# A Nanobody on the Helical Face of AdhR

The target was AdhR from Lactobacillaceae, in a sequence that may represent a single domain, and the binder was a nanobody (VHH). No experiment stands behind the structures or binding outcomes described here; all are predictions.

Target sequence: MTIDGVAKKFNVTKDTLRYWERIGLLPPIQRNDSGYRDYTEHDMNWVFYIQALRNAGMSIEALIEFVTLYRQGNQTAAARKTLLVDQRQTLLDQ

Starting nanobody, numbered sequentially like the target: QVQLQESGGGLVQAGGSLRLSCAASGYISDDYIMGWYRQAPGKEREFVAAIYSEGITNYADSVKGRFTISRDNAKNTVYLQMNSLKPEDTAVYYCAALGLSYSDKNYWGQGTQVTVSS

A model of the two together, with the target as the first chain:
């Protein structure tokens, strides 16, 4: 899916999508033969996940930490859960 | 592999309530996004609500304060409590399990019709 299609689908700006990729919230998005971003289904699941947690009030710093741990593999599963639990408590206290 | 089964749809008067259920068969890993989407005739499918394994929830603006997503892990079931229903809520409601890794598949239910009459 093109960046325009993803932006429309998730009601987010193209600049936001580029920003999330730049700061590491999104993985590097693959390019098609013409050099344009081509979002896969899993890429769109990440866009949705980030958008959903941001809309729930999760901080950018916490999200960057979570995604960084996720990409390191299964050995970080416990740390990732602790991060989400801590953020959930913060969100519930708001 | 994994099957999602929705139930609880039907016809309801405006202002009424319905509770949708989505039972999952088989294993879904902890990092799956569990959620509800809806599609009205002639419209694109839209997000309604999602819940994460740690109980973090998110809602579309159009349903905030009226709909509540919840999970019963013992029954492997996700619920959508829909209150103060409006004719604009009329749609087929789909349960979804969305995976975050390349080895994960996305799972969708068949959908359940919700019709809100004036």
């Amino acid at each position: 899916m093109t960046i325009d299609g993803v932006a429309k689908k998730f009601n987010v700006t193209k600049d936001t999508l580029r920003y999330w990729e730049r700061i590491g919230l999104l993985p590097p998005i693959q390019r098609n033969d013409s050099g344009y971003r081509d979002y896969t289904e899993h890429d769109m699941n990440w866009v949705f996940y980030i958008q959903a947690l941001r809309n729930a009030g999760m901080s950018i710093e916490a999200l960057i930490e979570f995604v960084t741990l996720y990409r390191q593999g299964n050995q970080t599963a416990a740390a990732r859960k602790t991060l989400l639990v801590d953020q959930r408590q913060t969100l519930l206290d708001q | 592999q994994v099957q999602l089964q929705e139930s609880g749809g039907g016809l309801v008067q405006a202002g009424g309530s319905l509770r949708l259920s989505c039972a999952a068969s088989g294993y879904i890993s902890d990092d799956y996004i569990m959620g509800w989407y809806r599609q009205a005739p002639g419209k694109e499918r839209e997000f309604v609500a999602a819940i994460y394994s740690e109980g973090i929830t998110n809602y579309a603006d159009s349903v905030k304060g009226r709909f509540t997503i919840s999970r019963d892990n013992a029954k492997n079931t996700v619920y959508l409590q829909m209150n103060s229903l409006k004719p604009e809520d009329t749609a087929v409601y789909y349960c979804a399990a969305l995976g975050l890794s390349y080895s994960d598949k996305n799972y969708w239910g068949q959908g359940t019709q919700v019709t809100v009459s004036s």

The starting design lay across the target's helices. In CDR1, Asp30 formed a salt bridge with target Lys81, Asp31 hydrogen-bonded to target Tyr70, and Ile33 rested on target Phe48 and Tyr49. CDR2 spread over target Phe48, Tyr49, Ala52, Leu53, Leu84 and Val85, and reached Arg88. In CDR3, Leu100 sat against target Asn45, Trp46 and Tyr49, amid hydrogen bonds to target Glu41, His42, Asn45 and Trp46.

A script chose the edits, and each trial was compared with the parent, the best design up to that point.

## 1. Tyr102Met

Tyr102Met was modeled in CDR3, and it appeared to impair binding severely. The tyrosine had only grazed target His42, yet the methionine variant could not be placed reliably on the target. So light a contact did not explain the loss, and the edit was dropped.

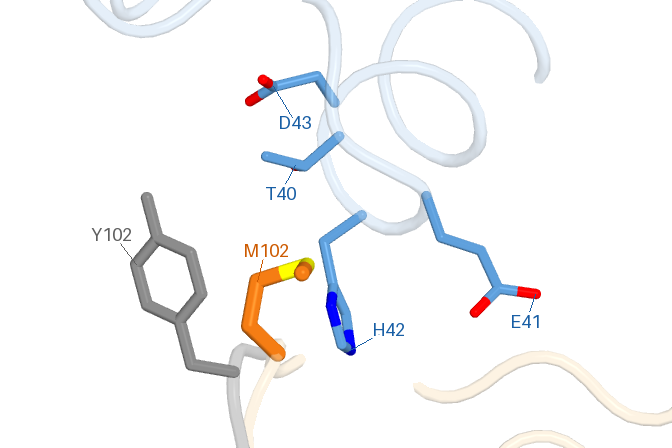
Tyr102Met overlaid on the parent's pose near target Thr40, Glu41, His42 and Asp43, with the old side chain gray, the new one orange and target residues blue. Only one of the repeated predictions is pictured each time, with dashes for its possible hydrogen bonds; the description keeps to bonds found in a majority of the models.

## 2. Glu54Asp

As a result of Glu54Asp, much predicted affinity was lost. This CDR2 glutamate had lain against target Leu84 and Val85, with a backbone hydrogen bond to Arg88. Aspartate yielded no dependable binding mode, perhaps because it holds its charge closer to the backbone, beside that nonpolar pair. The parent was kept.

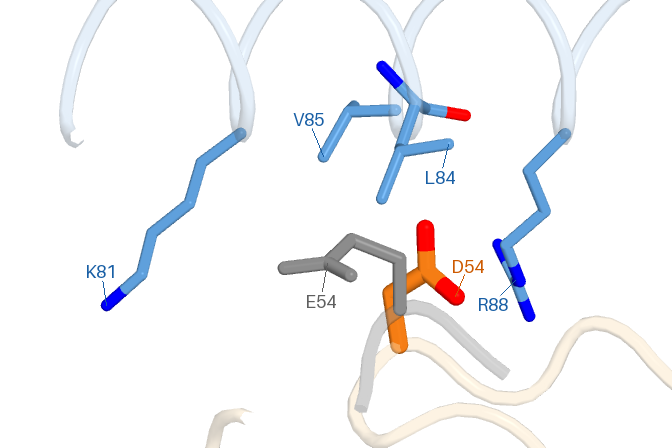
Glu54Asp overlaid on the parent's pose, with target Lys81, Leu84, Val85 and Arg88.

## 3. Asn58Gln

Benchmarked against the parent, Asn58Gln ranked about equally for predicted binding. The longer CDR2 amide kept its contact with target Ala52 and reached Phe48. Meanwhile, binder Glu54, Ile56 and Leu98 slipped off target Val85, Leu53 and Phe48, respectively. Gains and losses may have canceled, and Asn58 stayed.

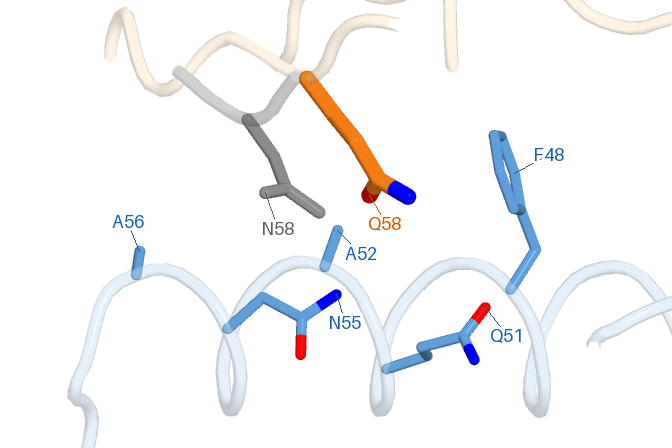
Asn58Gln beside target Phe48, Gln51, Ala52, Asn55 and Ala56.

## 4. Asp30Glu

With Asp30Glu, the binder was predicted to be about as tight as the parent. The salt bridge to target Lys81 disappeared, but binder Asp31 traded its hydrogen bond to target Tyr70 for a salt bridge with Arg80. Binder Asn58 also left target Ala52. One ion pair seemingly stood in for another, and the edit was not adopted.

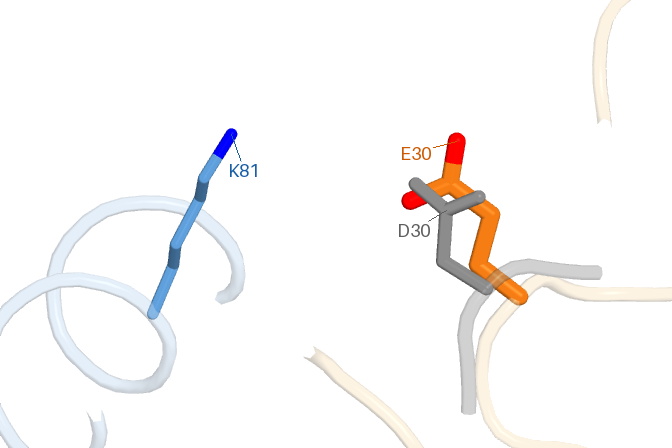
Asp30Glu with target Lys81.

## 5. Gly99Phe

The Gly99Phe variant was predicted to bind far less tightly than the parent. Glycine had hydrogen-bonded through its backbone to target Asn45, whereas phenylalanine left the complex without a credible arrangement. A bulky ring probably could not fit where CDR3 approached the helix so closely. Glycine was retained.

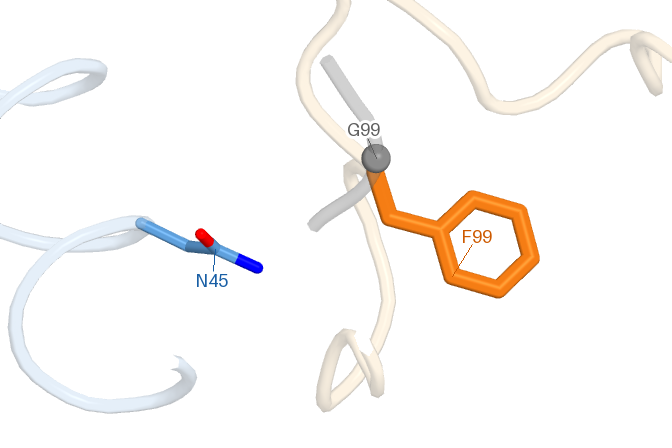
Gly99Phe with target Asn45.

## 6. Ile56Val/Asp104Phe

Ile56Val/Asp104Phe was modeled next, and it appeared to weaken binding drastically. Binder Ile56 had leaned on target Leu53, while Asp104 had no persistent partner. The variant's position on the target became uncertain. Trimming a hydrophobic contact or replacing a CDR3 charge with an aromatic ring could each have been responsible, and both edits were discarded.

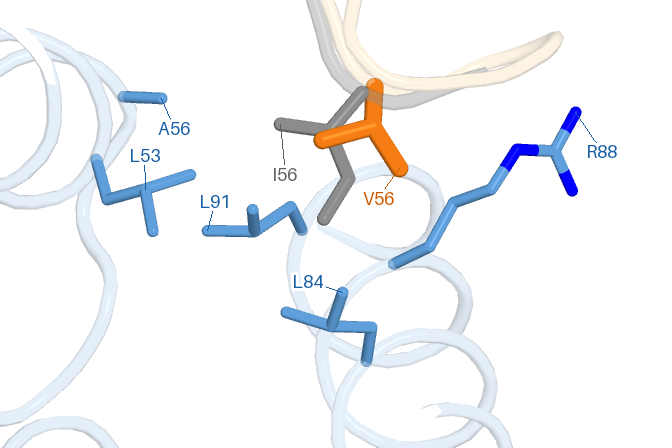
Ile56Val overlaid on the parent's pose, with target Leu53, Ala56, Leu84, Arg88 and Leu91.

## 7. Leu98Arg

With Leu98Arg, predicted affinity was essentially neither gained nor lost. Leucine had touched target Phe48. Arginine preserved that contact and added packing and a hydrogen bond with target Asn45. The cost of stripping water from a charged group may have offset the new bond. The parent stood.

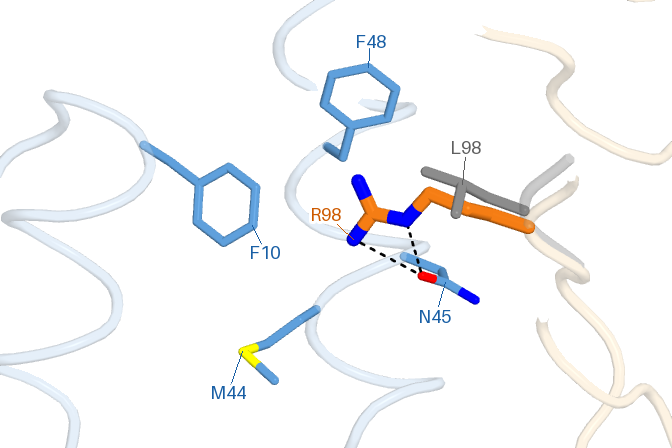
Leu98Arg among target Phe10, Met44, Asn45 and Phe48.

## 8. Ser53Leu

Set against the parent, Ser53Leu ranked higher for predicted binding. The CDR2 serine had made no lasting contact, whereas leucine nestled against target Phe66, Lys81 and Leu84. Covering this largely nonpolar patch, which includes the hydrocarbon stem of the lysine, plausibly supplied the gain.

Elsewhere, binder Asp31 switched from target Tyr70 to a salt bridge with Arg80, and binder Ile33 and Glu54 reached target Asn45 and Lys81. Binder Asn58 and Leu98 lost touch with target Ala52 and Phe48. This variant became the parent.

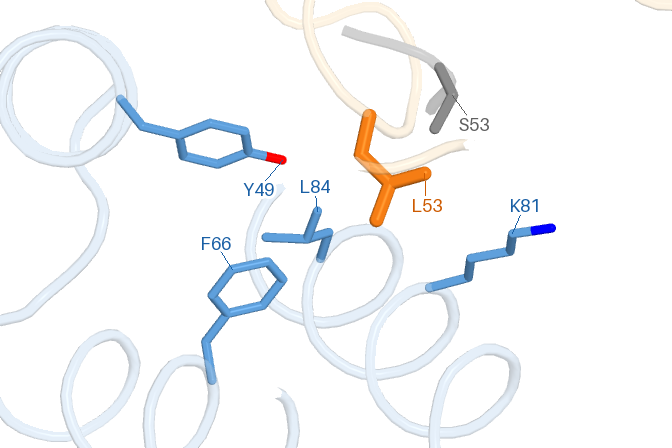
Ser53Leu among target Tyr49, Phe66, Lys81 and Leu84.

## 9. Leu100Glu

When Leu100Glu was evaluated, the result was a much looser predicted binder than the parent. Leucine had been lodged among target Asn45, Trp46, Tyr49 and Tyr70, its backbone hydrogen-bonded to Trp46. No convincing complex emerged with glutamate, probably because this aromatic pocket offered nothing to compensate a buried negative charge. Leucine remained.

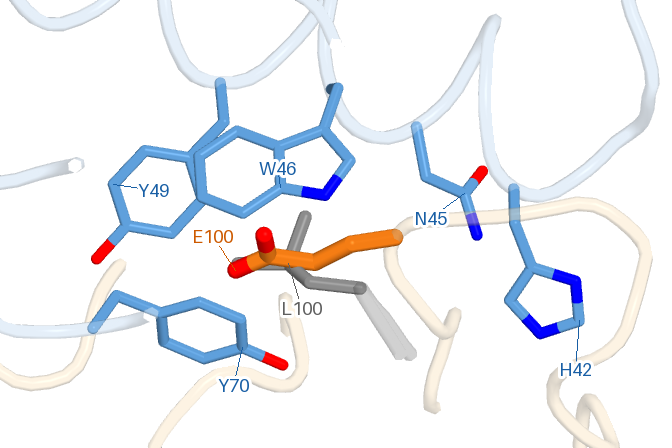
Leu100Glu overlaid on the parent's pose, with target His42, Asn45, Trp46, Tyr49 and Tyr70.

## 10. Tyr52Asn

The complex with Tyr52Asn was computed to be far weaker than the parent's. The binder's tyrosine had covered target Phe48, Tyr49 and Ala52, while asparagine offered only a hydrogen bond to Tyr49. Binder Asn58 regained target Ala52, but binder Asp30, Ile33 and Leu53 parted from target Lys81, Asn45 and Phe66. A small polar group was apparently a poor substitute for hydrophobic cover, and the edit was dropped.

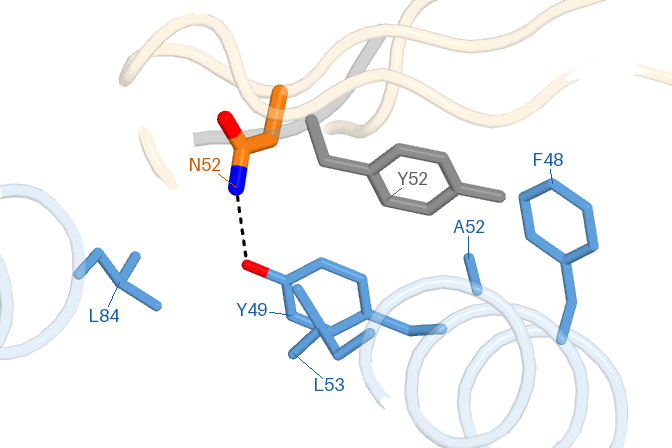
Tyr52Asn among target Phe48, Tyr49, Ala52, Leu53 and Leu84.

## 11. Ser101Lys/Asn106Ser

Ser101Lys/Asn106Ser, modeled in CDR3, appeared to impair binding. Lysine kept the backbone hydrogen bond to target His42 but replaced the one to Tyr70 with packing. Ser106 merely brushed target Asn45, to which asparagine had hydrogen-bonded. In CDR1, Asp31 returned from target Arg80 to Tyr70, and Asp30 left target Lys81. The thinner polar network may explain the decline, though neither edit could be singled out. Neither was kept.

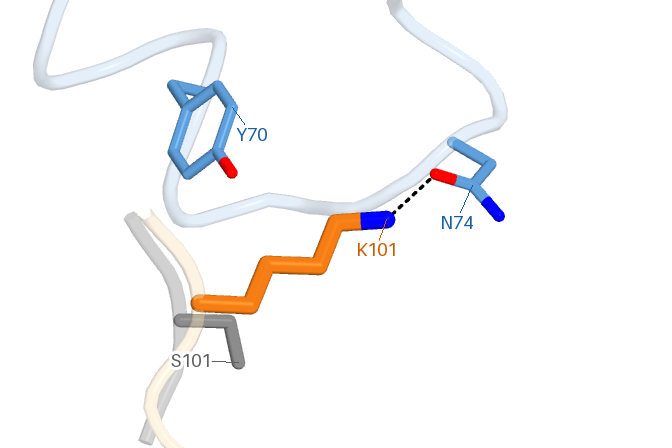
Ser101Lys with target Tyr70 and Asn74.

## 12. Glu54Asp

Glu54Asp, now made alongside binder Leu53, brought a large loss of predicted affinity. Glutamate had rested on target Lys81, Leu84 and Val85, whereas aspartate made just a backbone hydrogen bond to Arg88. Binder Asp30, Asp31 and Ile33 also lost their contacts with target Lys81, Arg80 and Asn45, suggesting that the disturbance spread to CDR1. The parent was unchanged.

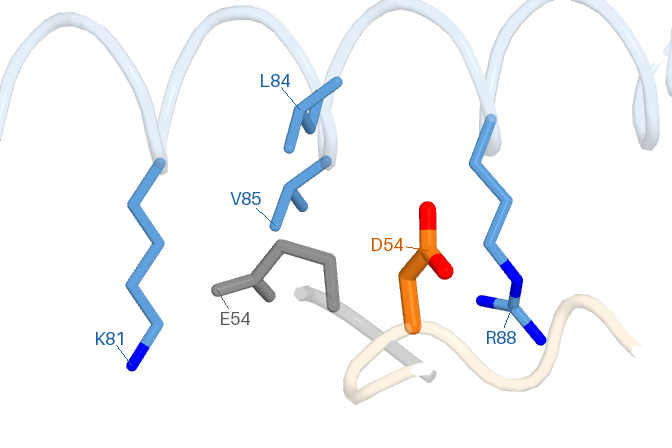
Glu54Asp with target Lys81, Leu84, Val85 and Arg88.

## 13. Tyr52Leu

Compared with the parent, Tyr52Leu ranked higher for predicted binding. Leucine kept the contacts with target Tyr49 and Ala52 and exchanged Phe48 for target Leu53. Binder Asn58 settled onto target Phe48 and Ala52. Read alongside the asparagine variant, this suggested that the site needed a well-fitting nonpolar side chain, with no requirement for a ring. The variant became the parent.

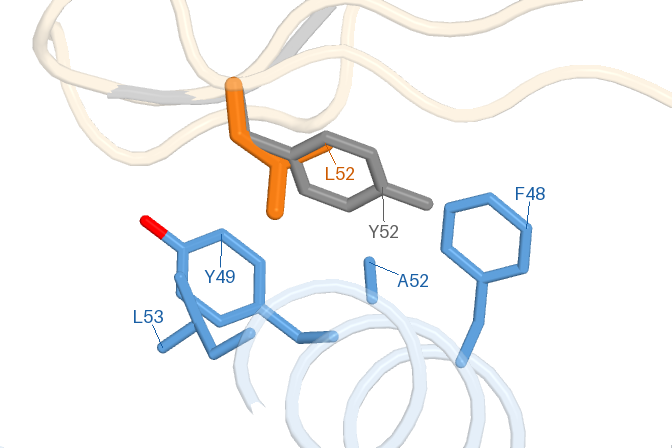
Tyr52Leu among target Phe48, Tyr49, Ala52 and Leu53.

## 14. Asn58Tyr

Evaluation of Asn58Tyr gave a binder predicted to be about as tight as the parent. The ring extended the contact from target Phe48 and Ala52 to Gln51 and Asn55, and binder Ser101 gained a hydrogen bond to target Tyr70. As with glutamine, a longer reach brought no clear benefit, suggesting a tolerant edge of the interface. Asparagine was kept.

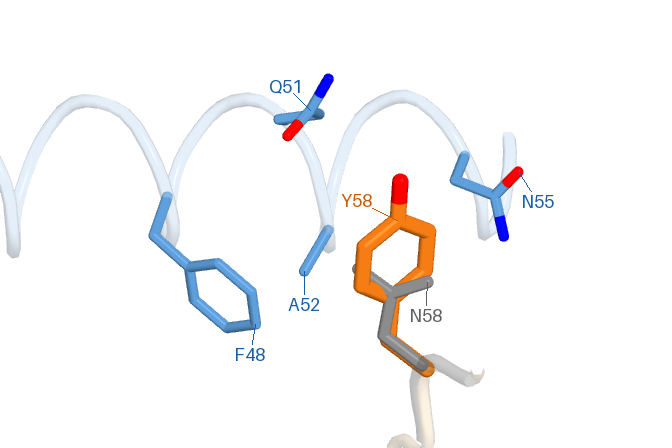
Asn58Tyr beside target Phe48, Gln51, Ala52 and Asn55.

## 15. Asp104Leu

The Asp104Leu variant was predicted to bind less tightly than the parent. Aspartate had made a backbone hydrogen bond to target His42, and leucine found no stable partner. Binder Tyr102 picked up a backbone bond to His42 and Ile56 reached target Arg88, but binder Asp30 and Leu53 left target Lys81, and Ile33 left target Asn45. A polar residue may better support this turn of CDR3, and Asp104 stayed.

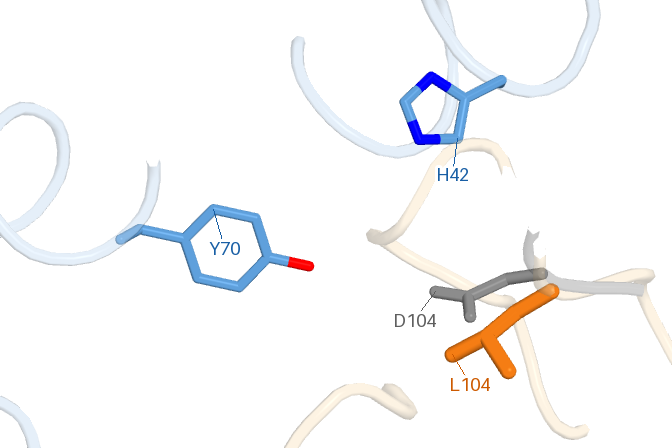
Asp104Leu with target His42 and Tyr70.

## 16. Leu53Asn

Leu53Asn was modeled in the binder's CDR2, and it appeared to weaken binding. Leucine had pressed against target Lys81 and Leu84, while the similarly sized asparagine only skimmed Tyr49 and Leu84. Binder Ile56 gained target Arg88, but Ile33 and Asn58 lost target Asn45 and Phe48. Like serine before it, the polar residue seemed ill suited to this patch. Leucine was retained.

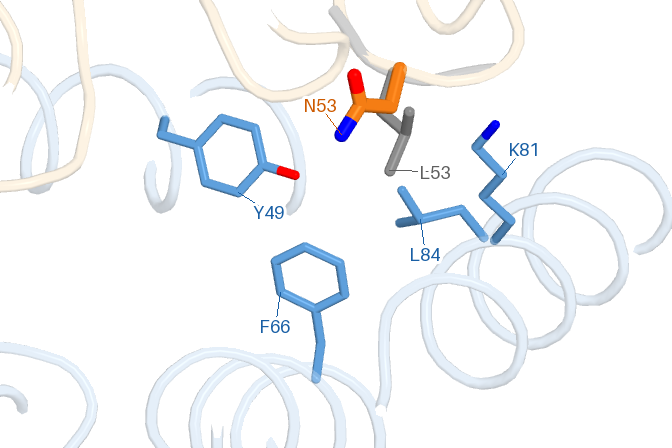
Leu53Asn among target Tyr49, Phe66, Lys81 and Leu84.

## 17. Glu54Asp

As a result of Glu54Asp, this time in the parent carrying Leu52 and Leu53, predicted affinity fell, though less steeply than before. Aspartate preserved the backbone hydrogen bond to target Arg88 and the contact with Val85, but lost Leu84. Its short, charged side chain again seemed a poor neighbor for this surface, and it was not adopted.

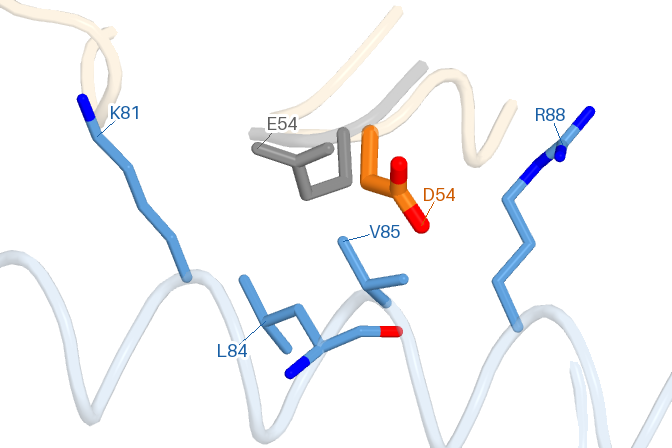
Glu54Asp beside target Lys81, Leu84, Val85 and Arg88.

## 18. Glu54Gly/Tyr102Asp

Benchmarked against the parent, Glu54Gly/Tyr102Asp ranked higher for predicted binding. Glycine gave up the glutamate's packing on target Leu84 and Val85, and the backbone hydrogen bond to target Arg88 passed to binder Gly55. Binder Ile56 also reached Arg88, and binder Leu53 met target Arg80, while Asp30 and Asn58 lost packing on target Lys81 and Phe48. Asp102 only grazed target His42, much as tyrosine had grazed Thr40, His42 and Asp43.

Glycine may have let CDR2 settle more favorably, which would mean that aspartate's trouble at position 54 was more than shortness. Neither edit was tested alone, however, so the credit could not be divided. Both were carried forward.

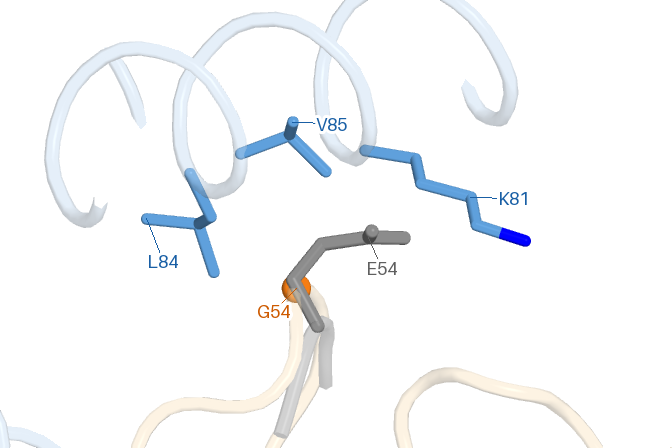
Glu54Gly with target Lys81, Leu84 and Val85.

## The final design

The best design carried Tyr52Leu/Ser53Leu/Glu54Gly/Tyr102Asp. It was predicted to bind far better than the starting nanobody, with a confidently modeled interface.

Final sequence: QVQLQESGGGLVQAGGSLRLSCAASGYISDDYIMGWYRQAPGKEREFVAAILLGGITNYADSVKGRFTISRDNAKNTVYLQMNSLKPEDTAVYYCAALGLSDSDKNYWGQGTQVTVSS

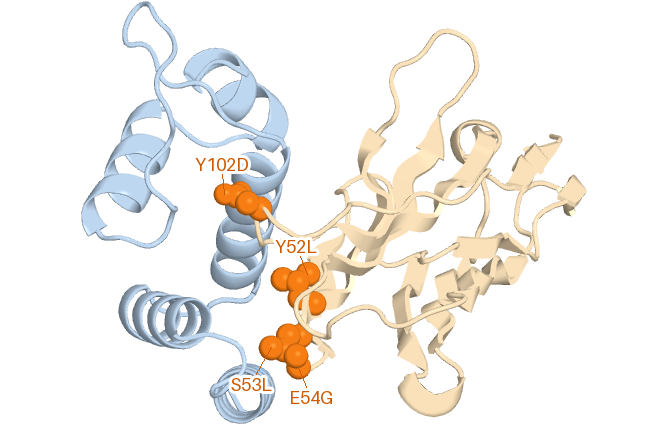
The final complex, with the target pale blue, the binder pale orange and the side chains that differ from the start shown as orange spheres.

## What AdhR asks of a binder

The predictions favored hydrophobic cover on the helical face. Leucine at binder position 52 suited target Tyr49, Ala52 and Leu53, and leucine at 53 suited target Leu84 and the stems of Arg80 and Lys81. Binder Leu100 occupied the pocket of target Trp46, Tyr49 and Tyr70. Binder Ile33, Phe47 and Ala50 covered target Phe48, and Ile56 lay on target Leu53, Leu84 and Arg88, though these residues were never varied alone.

Polar contacts framed that core. Binder Asp30 and Asp31 paired with target Lys81 and Arg80. The backbones of binder Gly55, Gly99, Ser101 and Asp104 hydrogen-bonded to target Arg88, Asn45 and His42, while binder Asn106 bonded to target Glu41 and Asn45. Glycine at 54 and aspartate at 102 were favored as a pair.

The predictions disfavored small polar side chains at binder positions 52 and 53, aspartate at 54, a bulky ring at 99, a negative charge at 100, methionine at 102 and leucine at 104. Positions 30, 58 and 98 tolerated the substitutions tried, but added contacts at 58 and 98 did not in themselves improve predicted binding.